# Mutating a nanobody against a bacterial YCII-related protein

The nanobody covered a surface of its target, a bacterial YCII-related domain-containing protein, where helices meet β-strands. The patch combined aromatic and aliphatic side chains, several charged residues and a stretch of backbone open to hydrogen bonding.

Target sequence: MEYVMLIFESPADFEARTEERGEPFRGAWRAYFQAMVDAGVYVDGRPLHAGARGTTIRVRGGKRQVEDGPYADTKEQLAGFIVFELPSLDAALDWAARCPSAASGTVEVRPVDAGIHAAMTG

Starting nanobody: QVQLVESGGGLVQPGGSLRLSCAASGSISKFYMMGWYRQAPGKQRELVAHINSDGNTKYADSVKGRFTISRDNAKNTVYLQMNSLKPEDTAVYYCNEVPDFNNDEDFFYRWGRTSWGQGTQVTVSS

Predicted complex (target, then binder):
Amino acid sequence: MEYVMLIFESPADFEARTEERGEPFRGAWRAYFQAMVDAGVYVDGRPLHAGARGTTIRVRGGKRQVEDGPYADTKEQLAGFIVFELPSLDAALDWAARCPSAASGTVEVRPVDAGIHAAMTG
Amino acid sequence: QVQLVESGGGLVQPGGSLRLSCAASGSISKFYMMGWYRQAPGKQRELVAHINSDGNTKYADSVKGRFTISRDNAKNTVYLQMNSLKPEDTAVYYCNEVPDFNNDEDFFYRWGRTSWGQGTQVTVSS
Repeated sequence: MEYVMLIFESPADFEARTEERGEPFRGAWRAYFQAMVDAGVYVDGRPLHAGARGTTIRVRGGKRQVEDGPYADTKEQLAGFIVFELPSLDAALDWAARCPSAASGTVEVRPVDAGIHAAMTG
Repeated sequence: QVQLVESGGGLVQPGGSLRLSCAASGSISKFYMMGWYRQAPGKQRELVAHINSDGNTKYADSVKGRFTISRDNAKNTVYLQMNSLKPEDTAVYYCNEVPDFNNDEDFFYRWGRTSWGQGTQVTVSS
């Protein structure tokens, strides 16, 4: 079964991606990815830029309402997603707890809706 | 996304050898590595070997010294030479292509999708 891990990070964790002093954070992420690959559970993922680079859009009464920034402008912002192939929610939570961003931010785990996904891709 | 096709599986006696092939439909990016995994009935899939674009390899402890992974970039093909086969090597063997997450310069730009082959059966029994 596929689970998505939605990763929410603080501004410091976003900065750690490129700053020299952020090497321990990047090293922890490389080790985490290597563990997922070694276990054969990694399916897909994308890192995202910080929420300040986001744009939101709504359509109300046929009119576009466009705003700079993320929809949820919170202390911890969506930083990326990872899709896993795992046998259970308990297994997914075990992997999520090992995520480097779970210590300094938050990781939300959701099962992929296989019924809807299959109908849309079939 | 590259399509992967494994071949070379079969029935072999203990102590025998097999060579698996994994043909890719196109060139493998230098930012990806190729791997062999196996899954025995009722068990989770486990890593057998990886090879990156520079030719660096990694092996599971259970196969070290018996299995060799190699690649031929001109043919877009990865091989697994399996020697001294044991009954516990019986499994479906899968080839994959997965991002190489050990490159610092590219880590945050190459979260890509894993591609899997359909698998080839290896059976080791007398």

The structures and binding effects described here may be plausible, but all were computed rather than measured. Numbering is sequential along each chain and follows no antibody scheme.

Most starting contacts came from the binder's CDR3 loop. Its F101, F107 and W111 gathered around target F33, while binder residues 111–114 hydrogen-bonded along the target segment from Y42 to R46. CDR2 and the framework met target V37, D38 and G40. Each mutant was made from and compared with the incumbent, the best design so far.

## 1. F108W, Y109D, T114I

Together, the CDR3 mutations F108W, Y109D and T114I were predicted to be highly damaging. Binder F108 had rested against target R17 and R26, T114 had hydrogen-bonded to the backbone of target Y42 and V43, and Y109 had lacked a steady partner. The mutant could not be placed reliably, so the cause stayed unresolved.

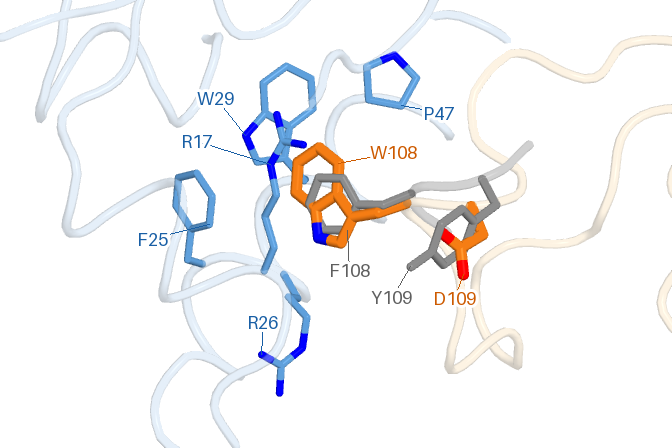
F108W and Y109D near target R17, R26 and W29, with old side chains gray, new ones orange and target residues blue. Throughout, dashed lines are the polar contacts of just the one model drawn; the text goes by what most predictions agree on, which may be fewer bonds.

## 2. F101W, F108W, G112T

With F101W, F108W and G112T, the modelled interaction got much weaker. Binder F101 had nestled among target F33, V37 and Y42, and the G112 backbone had bonded to that tyrosine. All three mutations added bulk, but without a dependable pose, crowding was only a guess.

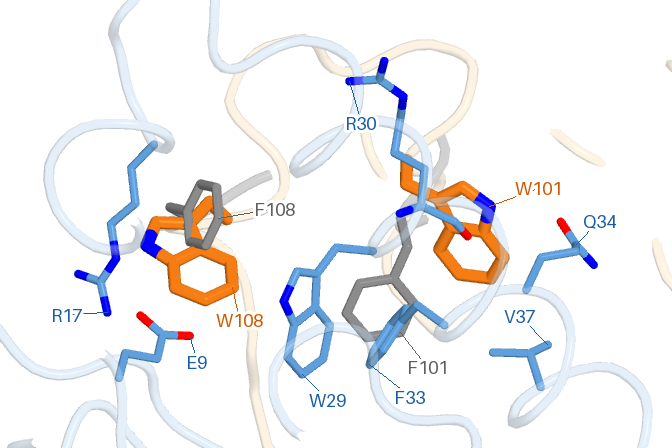
F108W and F101W with target R17, W29, F33 and V37.

## 3. D104F, G112D

The D104F, G112D mutant was predicted to bind far worse, and its placement was uncertain. Phenylalanine could not keep the salt bridge from binder D104 to target R30. Aspartate at 112 may also have restricted the loop's backbone, which glycine leaves unusually free.

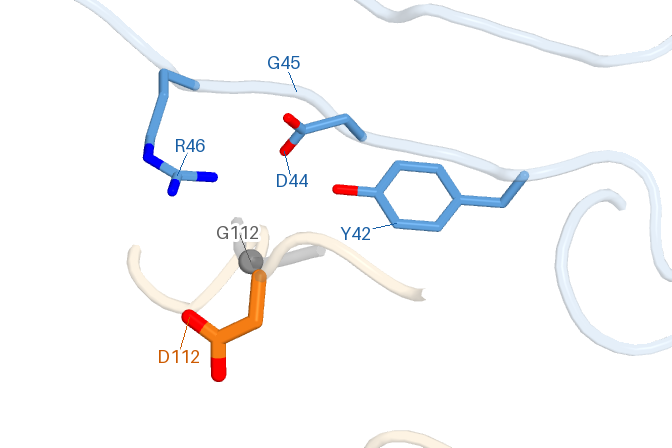
G112D beside target Y42, D44, G45 and R46.

## 4. V98F, T114M

Pairing V98F with T114M was predicted to be severely damaging. In CDR3, F98 still touched target V37. M114 kept the backbone bond to target V43 but traded threonine's hydrogen bond to target Y42 for simple packing. Binder P99 and F101 both lost Y42, suggesting that larger side chains had displaced the loop. New contacts from binder H50 and K58 to target D38 did not compensate.

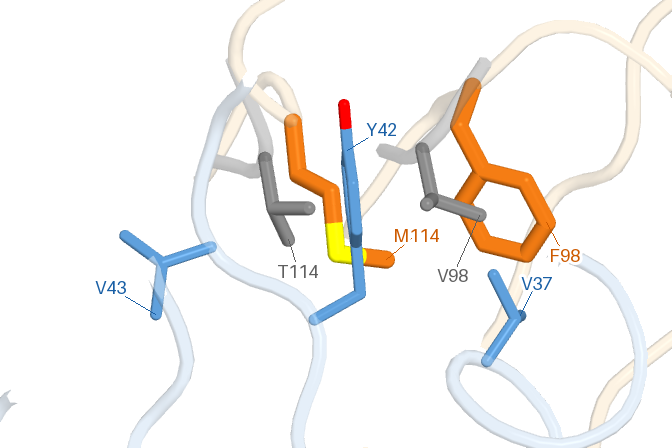
T114M and V98F with target V37, Y42 and V43.

## 5. F101K, F108L, R113K

The modelled interaction weakened sharply with F101K, F108L and R113K. Lysine at 101 put a charge where a ring had met hydrophobic target residues, and leucine removed the ring at 108. Binder R113 had formed a salt bridge with target D44; no trustworthy pose showed whether lysine kept it.

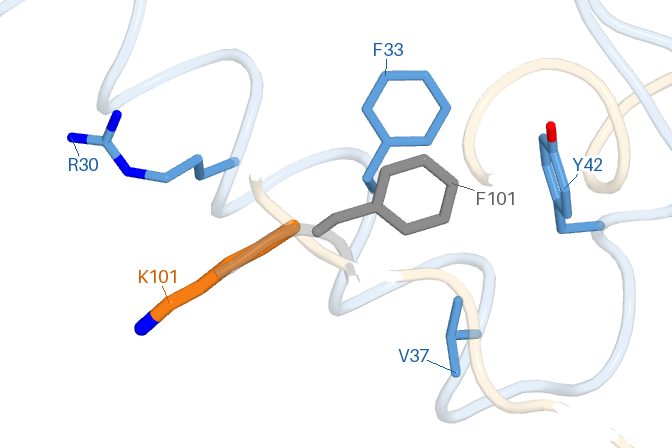
F101K, overlaid on the incumbent's pose, near target F33, V37 and Y42.

## 6. F107P, T114Q

F107P with T114Q was predicted to bind much worse. Binder F107 had lain against the target helix at W29, R30 and F33. Proline offers less surface and constrains the backbone, while glutamine lacks threonine's hydroxyl. Either could have mattered, but the new contacts were unresolved.

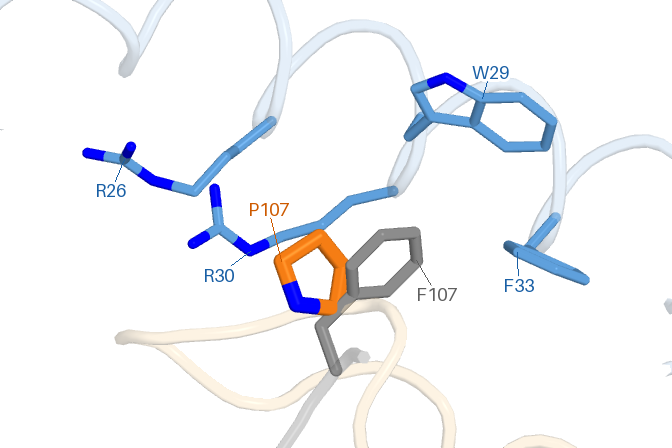
F107P beside target R26, W29, R30 and F33.

## 7. H50N, K58R

In CDR2, H50N and K58R were predicted to be very damaging, leaving no convincing pose. Binder H50 had touched target V37, and K58 had paired with target D38. Keeping a positive charge at 58 was evidently insufficient in this combination.

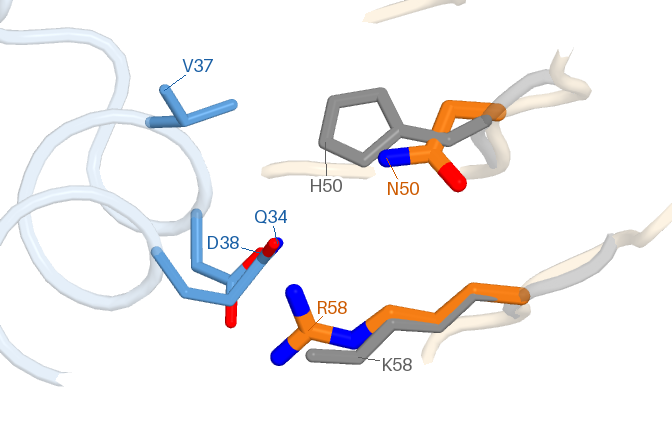
K58R and H50N, overlaid on the incumbent's pose, with target Q34, V37 and D38.

## 8. F101L, F107L, G112H

Combining F101L, F107L and G112H made the modelled interaction far weaker. The leucines stayed hydrophobic but removed two rings from around target F33, while histidine added bulk near target Y42. An unsettled pose left these possible causes inseparable.

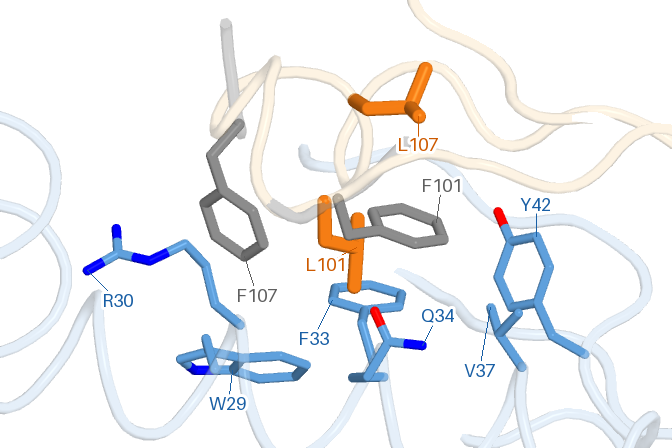
F101L and F107L, overlaid on the incumbent's pose, near target W29, F33 and V37.

## 9. P99A, N102R

The mutant carrying P99A and N102R in CDR3 was predicted to bind far worse. Binder P99 had leaned on target Y42, and N102 had hydrogen-bonded to target Q34. Alanine may have loosened the loop, or target R30 may have repelled the arginine, though no reliable structure confirmed either idea.

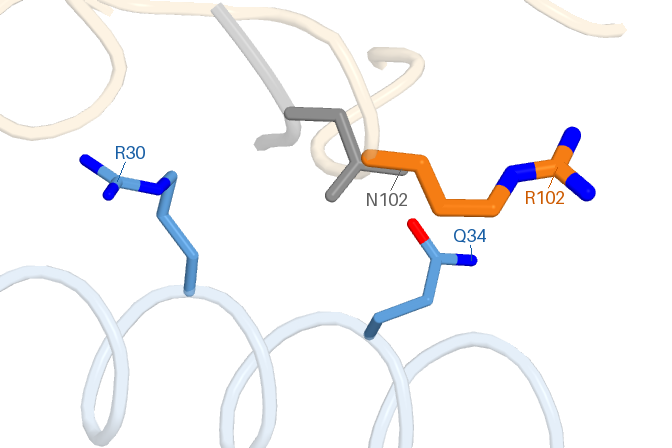
N102R beside target R30 and Q34.

## 10. F101R, R113I

F101R plus R113I was predicted to be strongly damaging. The geometry was uncertain, but both mutations looked chemically mismatched: arginine brought charge toward target F33 and V37, and isoleucine could not form a salt bridge with target D44.

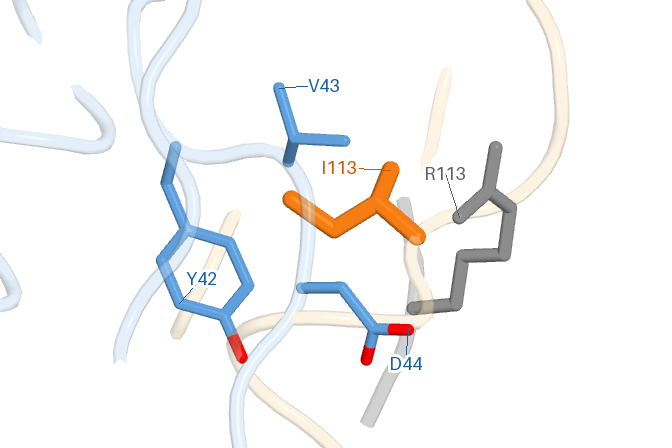
R113I, overlaid on the incumbent's pose, with target Y42, V43 and D44.

## 11. F101Y, R113H, T114N

After F101Y, R113H and T114N, the modelled interaction was much weaker and its pose doubtful. Tyrosine added a hydroxyl at a hydrophobic contact, mostly neutral histidine replaced the partner of target D44, and asparagine changed the polar group facing the target backbone. Any of these could have contributed.

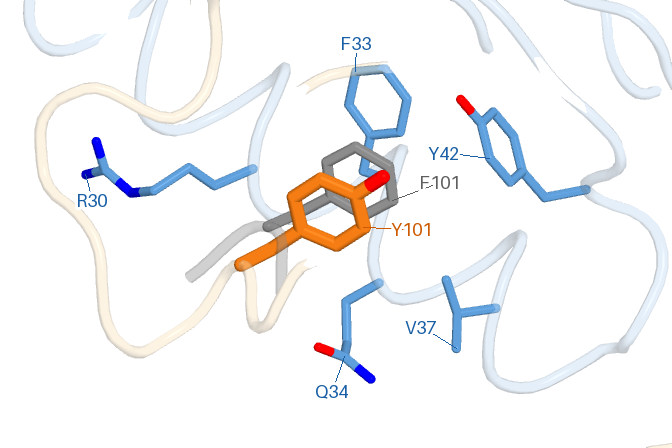
F101Y near target F33, V37 and Y42.

## 12. M33R, F108W, T114I

The M33R, F108W, T114I mutant was predicted to bind much worse. Binder M33, in CDR1, had only grazed target Q34 and V37, and the new contacts could not be established. The other two mutations also appeared in mutant 1, but neither was isolated.

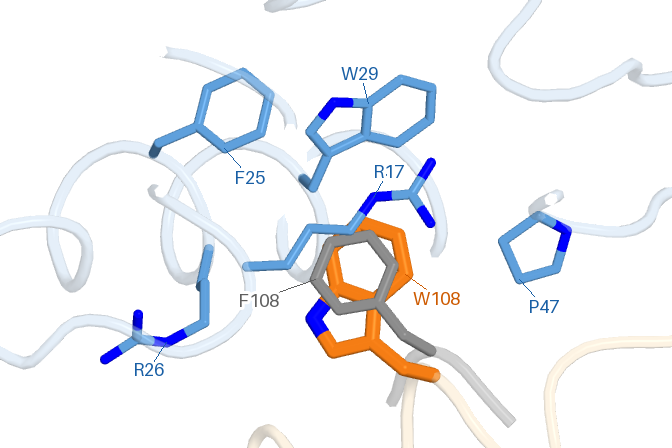
F108W with target R17, F25, R26, W29 and P47.

## 13. K58I, V98R

K58I and V98R greatly weakened the modelled interaction. Isoleucine gave up the salt bridge to target D38, and arginine put a long, charged side chain where valine had met target V37. Both were plausible costs, although the mutant had no credible placement.

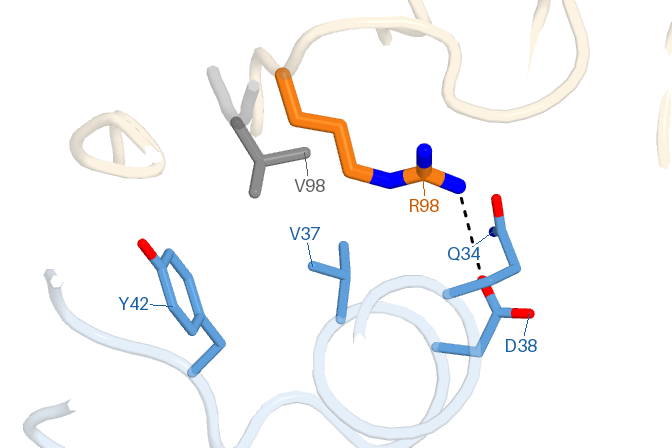
V98R near target Q34, V37, D38 and Y42.

## 14. F101L, N102R, R113K

The combination of F101L, N102R and R113K was predicted to be highly damaging. It altered partners of target F33, Q34 and D44 at once and gave no dependable pose. Each mutation had appeared in an earlier losing mutant, always with others, so none could be blamed alone.

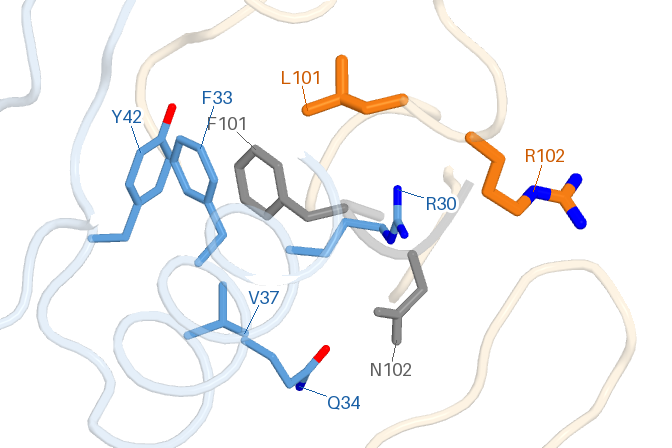
F101L and N102R, overlaid on the incumbent's pose, with target F33, Q34 and V37.

## 15. N102S, F107I, F108W

N102S, F107I and F108W were together predicted to be advantageous, and this mutant replaced the starting design as the incumbent. Where F108 had met target R17 and R26, W108 lay against R17, F25, W29 and P47 and hydrogen-bonded to the R17 backbone. Binder I107 kept target R30 and F33 but lost W29. S102 gave up the hydrogen bond to target Q34, only brushing it and R30. Framework W116 gained contact with target G40.

Tryptophan's broad ring and hydrogen-bond donor offered a likely explanation. However, F108W had also been in mutants 1, 2 and 12, so the credit belonged to the combination.

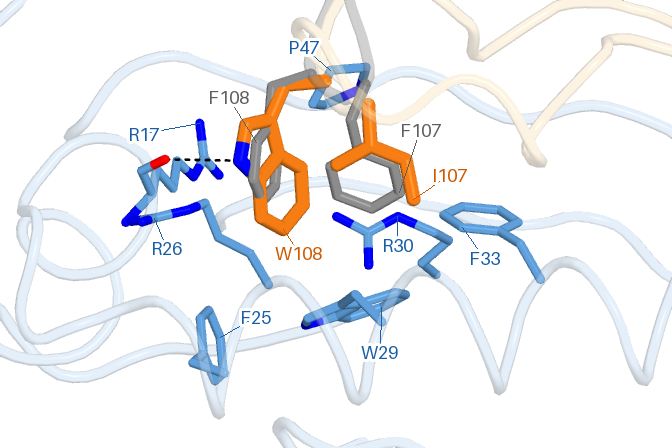
F108W and F107I with target R17, F25, W29, F33 and P47.

## 16. G112D, R113L

Adding G112D and R113L to the new incumbent made the modelled interaction far weaker. The old residues had made backbone hydrogen bonds to target Y42 and D44. The mutant's placement was unclear, but removing a positive charge and adding a negative one near D44 probably suited that acidic residue poorly.

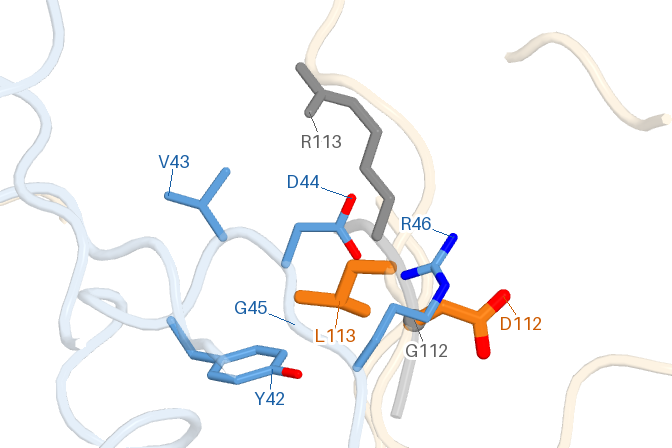
R113L and G112D along target Y42 to R46.

## 17. H50W, F101Y, G112R

With H50W, F101Y and G112R, the nanobody was predicted to bind much worse. W50 hydrogen-bonded to target D38, which the incumbent's histidine had only skimmed, and R112 kept the backbone bond to target Y42. Binder Y101, however, held only target F33, losing V37 and Y42. Binder P99 also lost Y42, T114 shifted its packing from target V43 to Y42, and K58 settled against target D38. Disrupted hydrophobic contacts apparently outweighed the CDR2 gains.

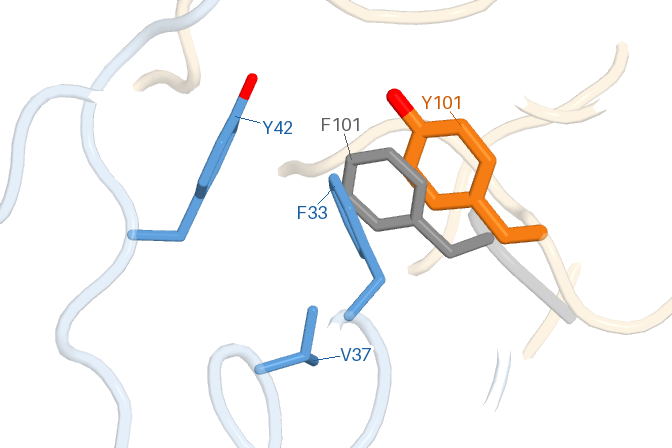
F101Y with target F33, V37 and Y42.

## 18. D104E, W111M

The modelled interaction got stronger with D104E and W111M, and both were kept. The incumbent's D104 had scarcely reached target R30. The longer E104 formed a salt bridge with it and lay against G27 and R30, despite approaching the like charge of target E23. Binder M111 lost tryptophan's contact with target W29, retained F33, G45, R46, P47 and I82, and restored a backbone hydrogen bond to R46 that the incumbent had lacked. Glutamate's reach, methionine's flexibility or both may have helped.

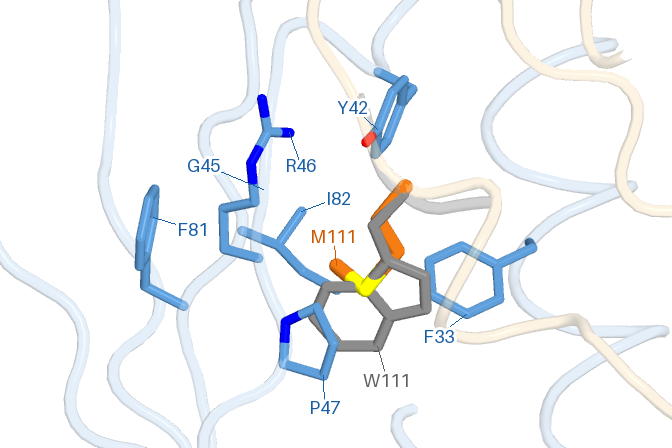
W111M among target F33, G45, R46, P47 and I82.

## The resulting design and the target's preferences

Mutant 18 was the best overall, carrying N102S, D104E, F107I, F108W and W111M. It was predicted to bind better than the starting design, with moderate confidence in the modelled interface.

Final nanobody: QVQLVESGGGLVQPGGSLRLSCAASGSISKFYMMGWYRQAPGKQRELVAHINSDGNTKYADSVKGRFTISRDNAKNTVYLQMNSLKPEDTAVYYCNEVPDFSNEEDIWYRMGRTSWGQGTQVTVSS

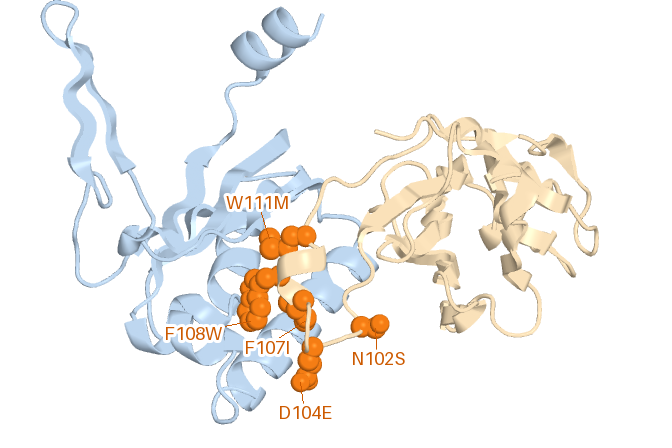
The whole final complex, with the target pale blue, the binder pale orange and side chains that differ from the start as orange spheres.

The predictions favored hydrophobic CDR3 side chains around target F33: phenylalanine at 101, with isoleucine at 107 and methionine at 111 sufficing in place of aromatics. Compact V98 and P99 covered target V37 and Y42, while the broad W108 reached target F25, W29 and P47. Binder G112, R113 and T114 supplied hydrogen bonds along target Y42 to D44. Complementary charges paired binder K58, E104 and R113 with target D38, R30 and D44, respectively, and framework Y37, L47 and W116 added support around target V37 to G40.

The predictions disfavored every mutant that replaced binder F101, G112, R113 or T114, even conservatively, as well as the fewer that altered H50, K58, V98 or P99. Because mutations always came in groups, these were patterns rather than verdicts on single residues. They argued against putting charge on hydrophobic contacts or removing salt bridges, and for preserving the hydrogen-bonded segment while adjusting side-chain size and reach at 102, 104, 107, 108 and 111.